# Design review: an antibody Fv against an Acuticoccus TIR domain-containing protein

The starting design is an antibody Fv modelled against a TIR domain-containing protein from Acuticoccus. Every structure and binding effect described here is computed, not measured.

Target sequence: MAVHGVFISSKSKDGGAIDRALRERFSEVYRVGVEFWLVDTARDADQLAAVMRPALSSSDKMFVAALTRDTFSMLSSAARLWLTAPGRGWNERRDGRGLEAGAETPLAFAVAA

Starting design: VH: EVKLVESGGDLVKPGGSLKLSCAASGFTFSDYFMSWVRQTPDKRLEWVATINPYGYRTYYPDSVKGRFTISRDNAKNTLYLQMSSLKSEDTAMYYCARGDERLPFLLAYWGQGTTVTVSS VL: DIELTQSPSSLTVTAGEKVTMSCKSSQSLDSPYDKLTYLTWYQQKPGQPPKLLIYWVSNRYSGVPDRFTGSGSGRDFTLTISSVQAEDLAVYYCQNSDFSPQTFGAGTKLELK

Computed backbone of the complex, before any changes:
């Protein structure tokens, strides 16, 4: 399992249609912004993108990256609860088995001042 | 027109090595997932390997993992399969296949194949 | 690995007849990582490489005639040809087309009287 950042930009489909397509395909989805989602899945980035590709038109843009705990965020309380939920894929990095990123802090720690 | 031409199939002895090539034309090679699939003499199909467009992510079944290496040269529009420690059960027609544009895990285009025979 | 059992191994029919063939998997093909079912059908005519027919159980690939219908769920899947034509003489393979490992059934050979 890993938390992925998913950027999708479309001129032909609104963000609500893309959000619905993501939730129809994955269980653990959080919409951060108009064109940005968090998806927690055991699929790698290529597989995640492949699963989403049929819901998009050929001119749509998509960027997918698996995230590490070496991140910073200033997001809502709801986003923080989602990111810190038990079983999130990046919590596996806390036991020192993966790369030691400099971030001990989950994405959801910061609140806009 | 999408065109995939496999080459390099040969007769080899068990334990031997062989490198297959697949020349691609009629599409932007670097945009697509590519795969090798083999068909054994009893007409069974077996997936052998898949590689992503950039060439850094590969997938293999356990039957060939550690013995076969898929690679690509995007500048030459060529897909490769390096085979080593060949066994009689590796005898097959080897197909090069391209993923679909919208469904990249689906094998939409196939070459005509190249035959590998592993026999003493 | 997921084993796929196709039955019957061969069929002999008259042109115009309805044909049904089965693909049964050793495990559910419902993915634990997304909400999709990775069951694909291929047609292989004599002397030709396989050709994609159906993906995600029931979706016809581009250019596939309406007489080809895929159905099923879980472990049990069916390919139906509503009115067999002479050009449908082929071996039909089902595939677990999940990214890794992918596996194929042994095929059902369709012959015409």
């Amino acid at each position: 399992m890993a938390v992925h950042g998913v950027f999708i930009s479309s001129k032909s489909k609104d963000g609500g249609a893309i959000d619905r397509a993501l939730r129809e395909r994955f269980s653990e989805v959080y919409r951060v912004g108009v064109e940005f989602w968090l998806v927690d899945t055991a699929r790698d980035a290529d597989q995640l993108a492949a699963v989403m590709r049929p819901a998009l038109s050929s001119s749509d843009k998509m960027f997918v990256a698996a995230l590490t705990r070496d991140t910073f965020s200033m997001l809502s309380s709801a986003a923080r609860l989602w990111l810190t939920a038990p079983g999130r894929g990046w919590n596996e990095r806390r036991d020192g088995r993966g790369l030691e990123a400099g971030a001990e802090t989950p994405l959801a720690f910061a609140v806009a001042a | 027109e999408v065109k995939l031409v496999e080459s390099g199939g040969d007769l080899v002895k068990p334990g031997g090595s062989l490198k297959l090539s697949c020349a691609a034309s009629g599409f932007t090679f670097s945009d697509y997932f590519m795969s090798w699939v083999r068909q054994t003499p009893d007409k069974r199909l077996e997936w052998v390997a898949t590689i992503n467009p950039y060439g850094y992510r590969t997938y293999y079944p356990d039957s060939v993992k550690g013995r076969f290496t898929i690679s690509r040269d995007n500048a030459k529009n060529t897909l490769y399969l390096q085979m080593s420690s060949l066994k009689s059960e590796d005898t097959a027609m080897y197909y090069c296949a391209r993923g679909d544009e919208r469904l990249p895990f689906l094998l939409a285009y196939w070459g005509q194949g190249t035959t590998v025979t592993v026999s003493s | 690995d997921i084993e796929l059992t196709q039955s019957p191994s061969s069929l002999t029919v008259t042109a115009g007849e309805k044909v049904t063939m089965s693909c049964k998997s050793s495990q559910s093909l419902d993915s634990p990582y997304d909400k999709l079912t990775y069951l694909t059908w291929y047609q292989q005519k004599p002397g030709q490489p396989p050709k994609l027919l159906i993906y995600w159980v029931s979706n016809r690939y581009s250019g596939v005639p309406d007489r080809f219908t895929g159905s099923g769920s879980g472990r049990d899947f069916t390919l139906t040809i509503s009115s067999v034509q002479a050009e449908d003489l082929a071996v039909y393979y089902c595939q677990n087309s999940d990214f890794s490992p992918q596996t194929f059934g042994a095929g059902t050979k369709l012959e015409l009287k």

Residues are numbered sequentially along each chain, not by an antibody scheme. Heavy-chain Asn52, Arg57 and Tyr59, in CDR-H2, meet the target's acidic loop residues Asp44 and Asp46, while CDR-H3 lies against target Ala50 and Pro54 on the adjoining helix. Light-chain Asp34 and Asp98 form salt bridges with target Arg43, and CDR-L1 also reaches the target segment from Arg23 to Ser27.

Each variant is built on and compared with the template, meaning the best design so far.

## 1. Glutamate in place of heavy-chain Leu103

Predicted affinity decreases sharply. The leucine, in CDR-H3, rests against target Pro54, whereas the glutamate variant cannot be placed reliably on the target. A charged carboxylate is probably a poor partner for the nonpolar proline ring.

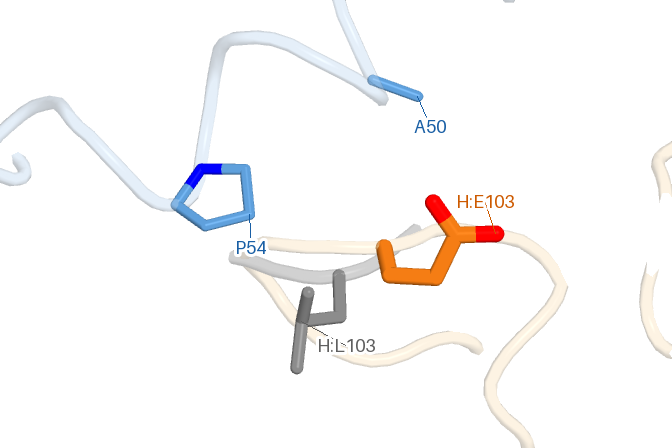
Glutamate (orange) in place of heavy-chain Leu103 (gray), with target Ala50 and Pro54 (blue). In every panel, a dashed line is a polar contact in that particular model; the text counts only contacts that most of the models share.

## 2. Histidine in place of heavy-chain Arg57

This variant is a poorer predicted binder. Arginine forms salt bridges with both target Asp44 and Asp46; histidine touches and hydrogen-bonds to Asp46 only. Shorter and mostly neutral, it appears unable to satisfy the acidic pair.

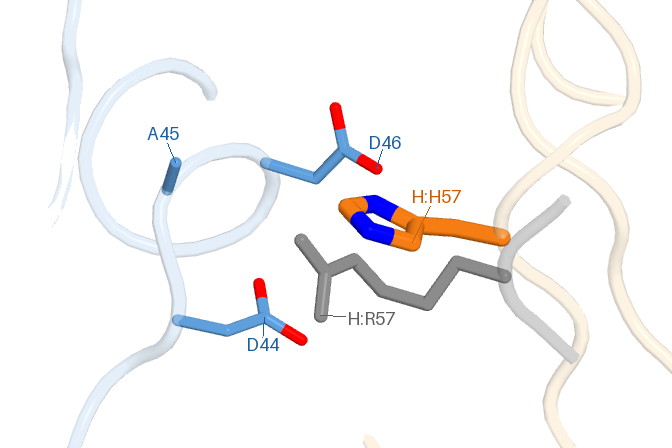
Histidine in place of heavy-chain Arg57, with target Asp44, Ala45 and Asp46.

## 3. Threonine in place of heavy-chain Pro104

Predicted affinity increases, and this variant becomes the template. The proline sits against target Ala50, while threonine only grazes Ala50 and Arg53, so the contacts do not explain the gain. Removing proline's backbone constraint may let CDR-H3 settle more comfortably.

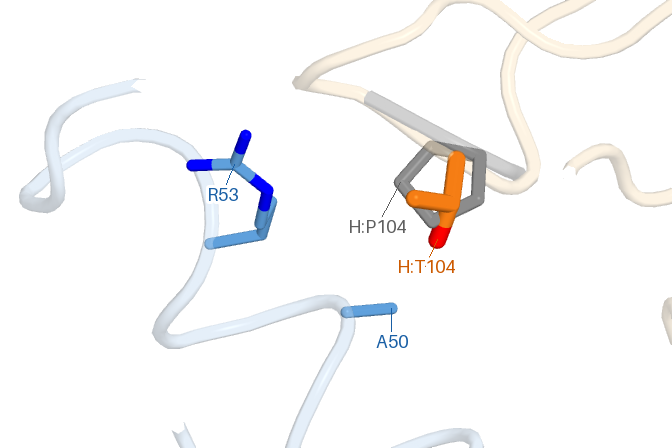
Threonine in place of heavy-chain Pro104, with target Ala50 and Arg53.

## 4. Glutamate in place of light-chain Phe99

The modelled interface deteriorates badly. The phenylalanine, in CDR-L3, spans target Arg43, Gln47, Ala50 and Val51, and glutamate retains only Gln47. Light-chain Lys35 also loses contact with target Phe26. Despite the nearby arginine, this patch seems to need broad nonpolar cover more than another acid.

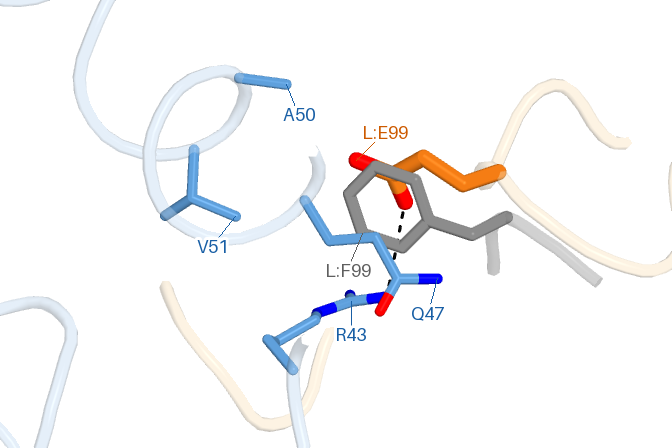
Glutamate in place of light-chain Phe99, with target Arg43, Gln47, Ala50 and Val51.

## 5. Phenylalanine in place of heavy-chain Arg57

By the model, this variant is far less likely to bind. No dependable bound arrangement emerges, so its contacts are unknown. An uncharged ring cannot replace arginine's salt bridges to target Asp44 and Asp46, which is the likely cause.

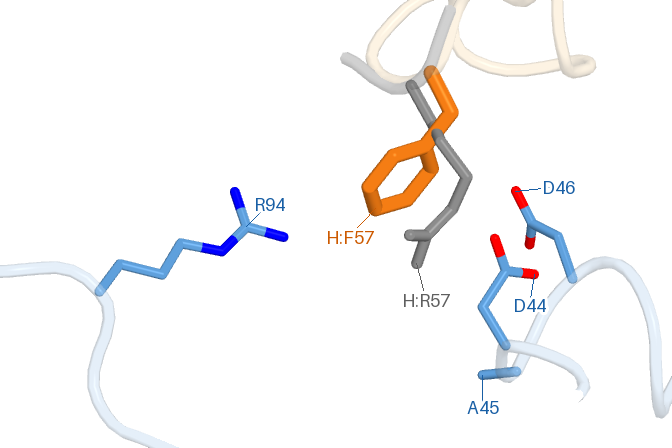
Phenylalanine in place of heavy-chain Arg57, with target Asp44, Ala45, Asp46 and Arg94.

## 6. Isoleucine in place of heavy-chain Arg102

The variant is predicted to bind more tightly, and Ile102 joins Thr104 in the template. The arginine hydrogen-bonds to the backbone of target Pro54 and Leu56, but holds its positive charge close to target Arg53. Isoleucine gives up those bonds and nestles against Arg53 and Pro54. Relief of repulsion, together with nonpolar contact, plausibly outweighs the loss.

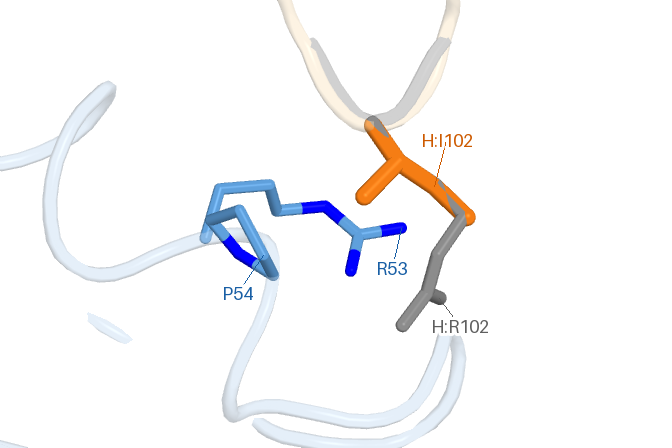
Isoleucine in place of heavy-chain Arg102, with target Arg53 and Pro54 and the old binder laid onto the new pose.

## 7. Histidine in place of heavy-chain Arg57, on the current template

Here the mutation gives a much poorer predicted binder. Histidine now hydrogen-bonds to both target Asp44 and Asp46, but the salt bridges are gone, as is the contact between light-chain Lys35 and target Phe26. Taken together, the variants at this position suggest that hydrogen bonds cannot stand in for arginine's charge and reach.

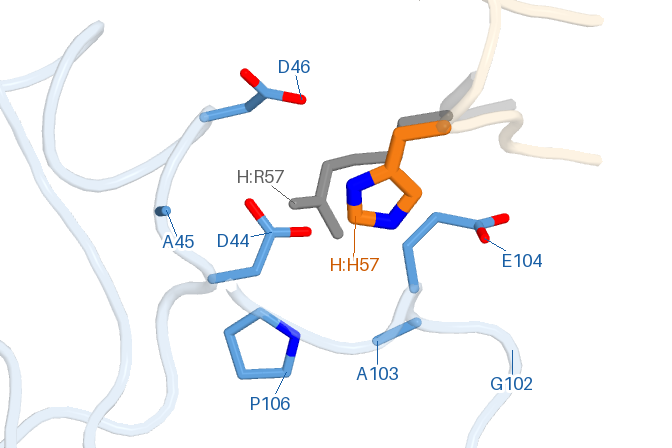
Histidine in place of heavy-chain Arg57, with target residues including Asp44, Ala45 and Asp46.

## 8. Lysine in place of heavy-chain Tyr56

Binding is predicted to be weaker. Neither side chain keeps a consistent contact with the target from this CDR-H2 position, so the interface offers no direct explanation. Extra positive charge in this loop is apparently not helpful in itself.

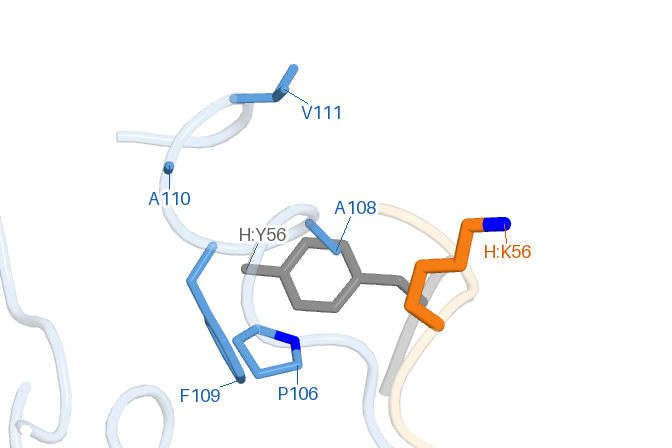
Lysine in place of heavy-chain Tyr56, with target Pro106 and Ala108 to Val111.

## 9. Isoleucine in place of heavy-chain Asn52

A large decrease in predicted affinity follows. Asparagine donates a hydrogen bond to target Asp46; isoleucine merely presses a nonpolar surface against that residue, probably leaving the carboxylate short of a partner. Heavy-chain Phe105 also comes away from target Asp46 and Gln47.

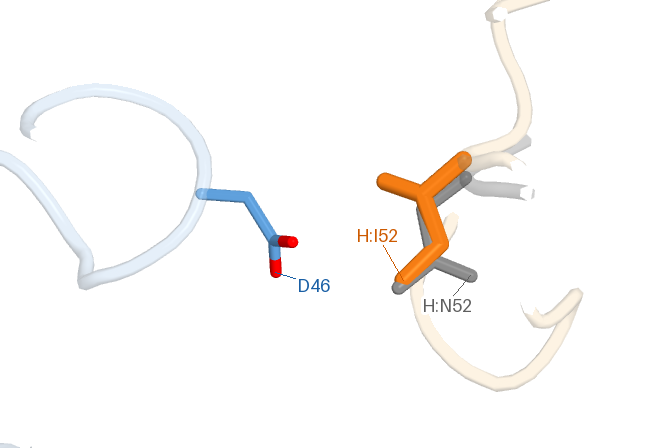
Isoleucine in place of heavy-chain Asn52, with target Asp46.

## 10. Valine in place of heavy-chain Tyr59

This variant is predicted to bind much more weakly. Tyrosine lies against target Asp44 and hydrogen-bonds to it, while valine makes no lasting contact. Heavy-chain Arg57 also loses its packing against target Asp46, and heavy-chain Phe105 against Asp46 and Gln47, suggesting that the tyrosine steadies the surrounding interface.

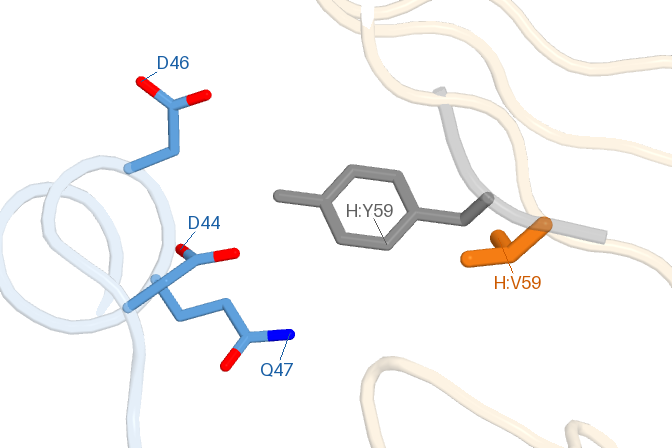
Valine in place of heavy-chain Tyr59, with target Asp44, Asp46 and Gln47.

## 11. Serine in place of heavy-chain Glu101, and glycine in place of both heavy-chain Leu103 and light-chain Leu36

The modelled interface deteriorates severely. Serine, like the glutamate before it, only brushes target Arg53. The glycines forfeit the heavy-chain leucine's contact with target Pro54 and the light-chain leucine's with target Val51, and heavy-chain Tyr59, Ile102 and Phe105 each lose some packing too. Reduced nonpolar cover and looser loops are plausible causes, but the effects of the three mutations cannot be separated.

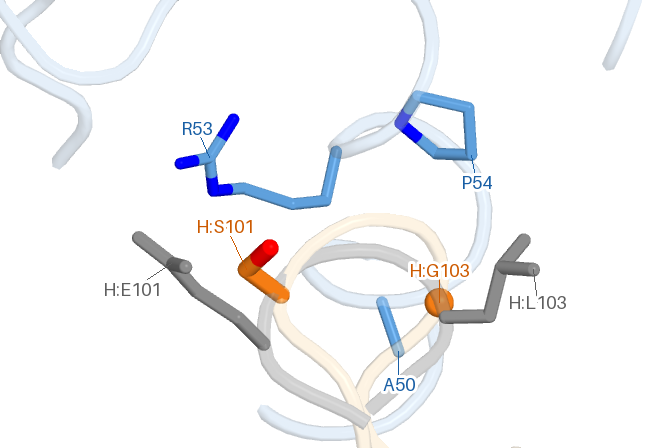
Glycine in place of heavy-chain Leu103 and serine in place of heavy-chain Glu101, with target Ala50, Arg53 and Pro54.

## 12. Leucine in place of heavy-chain Thr104, tyrosine in place of light-chain Ser31, and serine in place of light-chain Phe99

The combination is much less likely to bind, by the model. Leucine makes fuller contact with target Ala50 and Arg53. However, tyrosine loses Ser31's hydrogen bond to target Arg43, and the new serine reaches only target Gln47, to which it hydrogen-bonds. Light-chain Tyr33 shifts from target Thr41, Ala42 and Arg43 to Met1, Ser27 and Glu28. The enclosure of Arg43 seems to open, though no single mutation can be blamed.

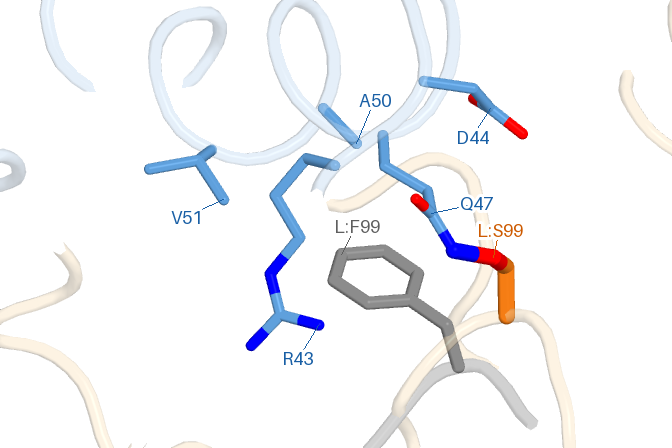
Serine in place of light-chain Phe99, with target Arg43, Asp44, Gln47, Ala50 and Val51.

## 13. Threonine in place of heavy-chain Tyr59

Predicted affinity decreases steeply. As with valine, the contact with target Asp44 disappears, and heavy-chain Arg57 and Phe105 lose the same packing. A hydroxyl alone seems insufficient without tyrosine's ring to carry it to the aspartate.

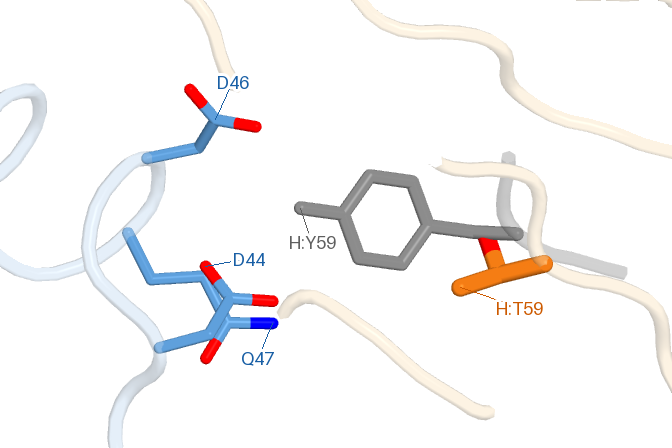
Threonine in place of heavy-chain Tyr59, with target Asp44, Asp46 and Gln47.

## 14. Phenylalanine in place of light-chain Asp98

The result is a far poorer predicted binder. Aspartate forms a salt bridge with target Arg43; with phenylalanine, the model finds no convincing fit for the complex. Lost charge pairing, added bulk or both may be responsible.

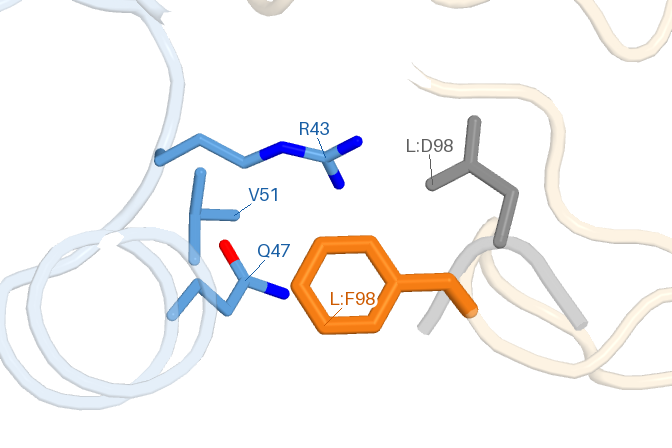
Phenylalanine in place of light-chain Asp98, with target Arg43, Gln47 and Val51.

## 15. Proline in place of heavy-chain Leu107, lysine in place of light-chain Tyr33, and aspartate in place of light-chain Pro101

The modelled interface improves, and all three mutations enter the template. Lysine preserves tyrosine's backbone hydrogen bond to target Thr41 and its contacts with Ala42 and Arg43, although it brings a like charge near Arg43. The other two positions have no persistent target contact before or after. Light-chain Trp56 gains contact with target Val51, while heavy-chain Leu103 leaves target Pro54. These changes do not clearly explain the gain, which may reflect altered loop shapes and cannot be assigned to one mutation.

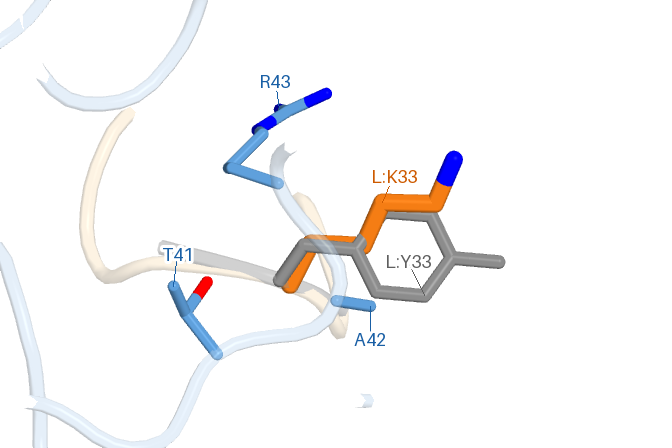
Lysine in place of light-chain Tyr33, with target Thr41, Ala42 and Arg43.

## The resulting design and what the target wants

Variant 15 is the best overall and a far better predicted binder than the starting design, with a confidently modelled interface. It carries heavy-chain Ile102, Thr104 and Pro107, and light-chain Lys33 and Asp101.

Final design: VH: EVKLVESGGDLVKPGGSLKLSCAASGFTFSDYFMSWVRQTPDKRLEWVATINPYGYRTYYPDSVKGRFTISRDNAKNTLYLQMSSLKSEDTAMYYCARGDEILTFLPAYWGQGTTVTVSS VL: DIELTQSPSSLTVTAGEKVTMSCKSSQSLDSPKDKLTYLTWYQQKPGQPPKLLIYWVSNRYSGVPDRFTGSGSGRDFTLTISSVQAEDLAVYYCQNSDFSDQTFGAGTKLELK

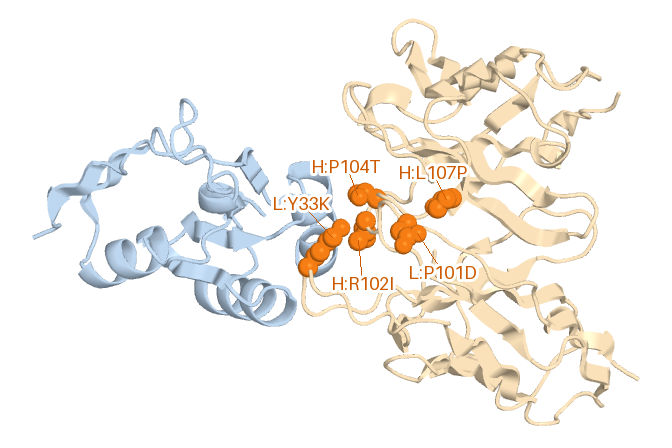
The whole final complex, with the target pale blue, the binder pale orange and side chains that differ from the start as orange spheres.

Opposite target Asp44 and Asp46, the predictions favor a long cation at heavy-chain Arg57, a hydrogen-bond donor at heavy-chain Asn52 and a far-reaching aromatic hydroxyl at heavy-chain Tyr59. Around target Arg43, they favor an acid at light-chain Asp98 and a large nonpolar ring at light-chain Phe99. Light-chain Asp34 and Lys35 also hold their contacts in the final model, but no variant tests them.

Along the target helix from Ala50 to Pro54, the predictions favor nonpolar side chains such as heavy-chain Ile102, and they prefer threonine to proline at heavy-chain position 104. They argue against positive charge at heavy-chain position 102, acids at heavy-chain 103 or light-chain 99, and shortening or neutralizing the side chains that pair with the target's Arg43, Asp44 and Asp46.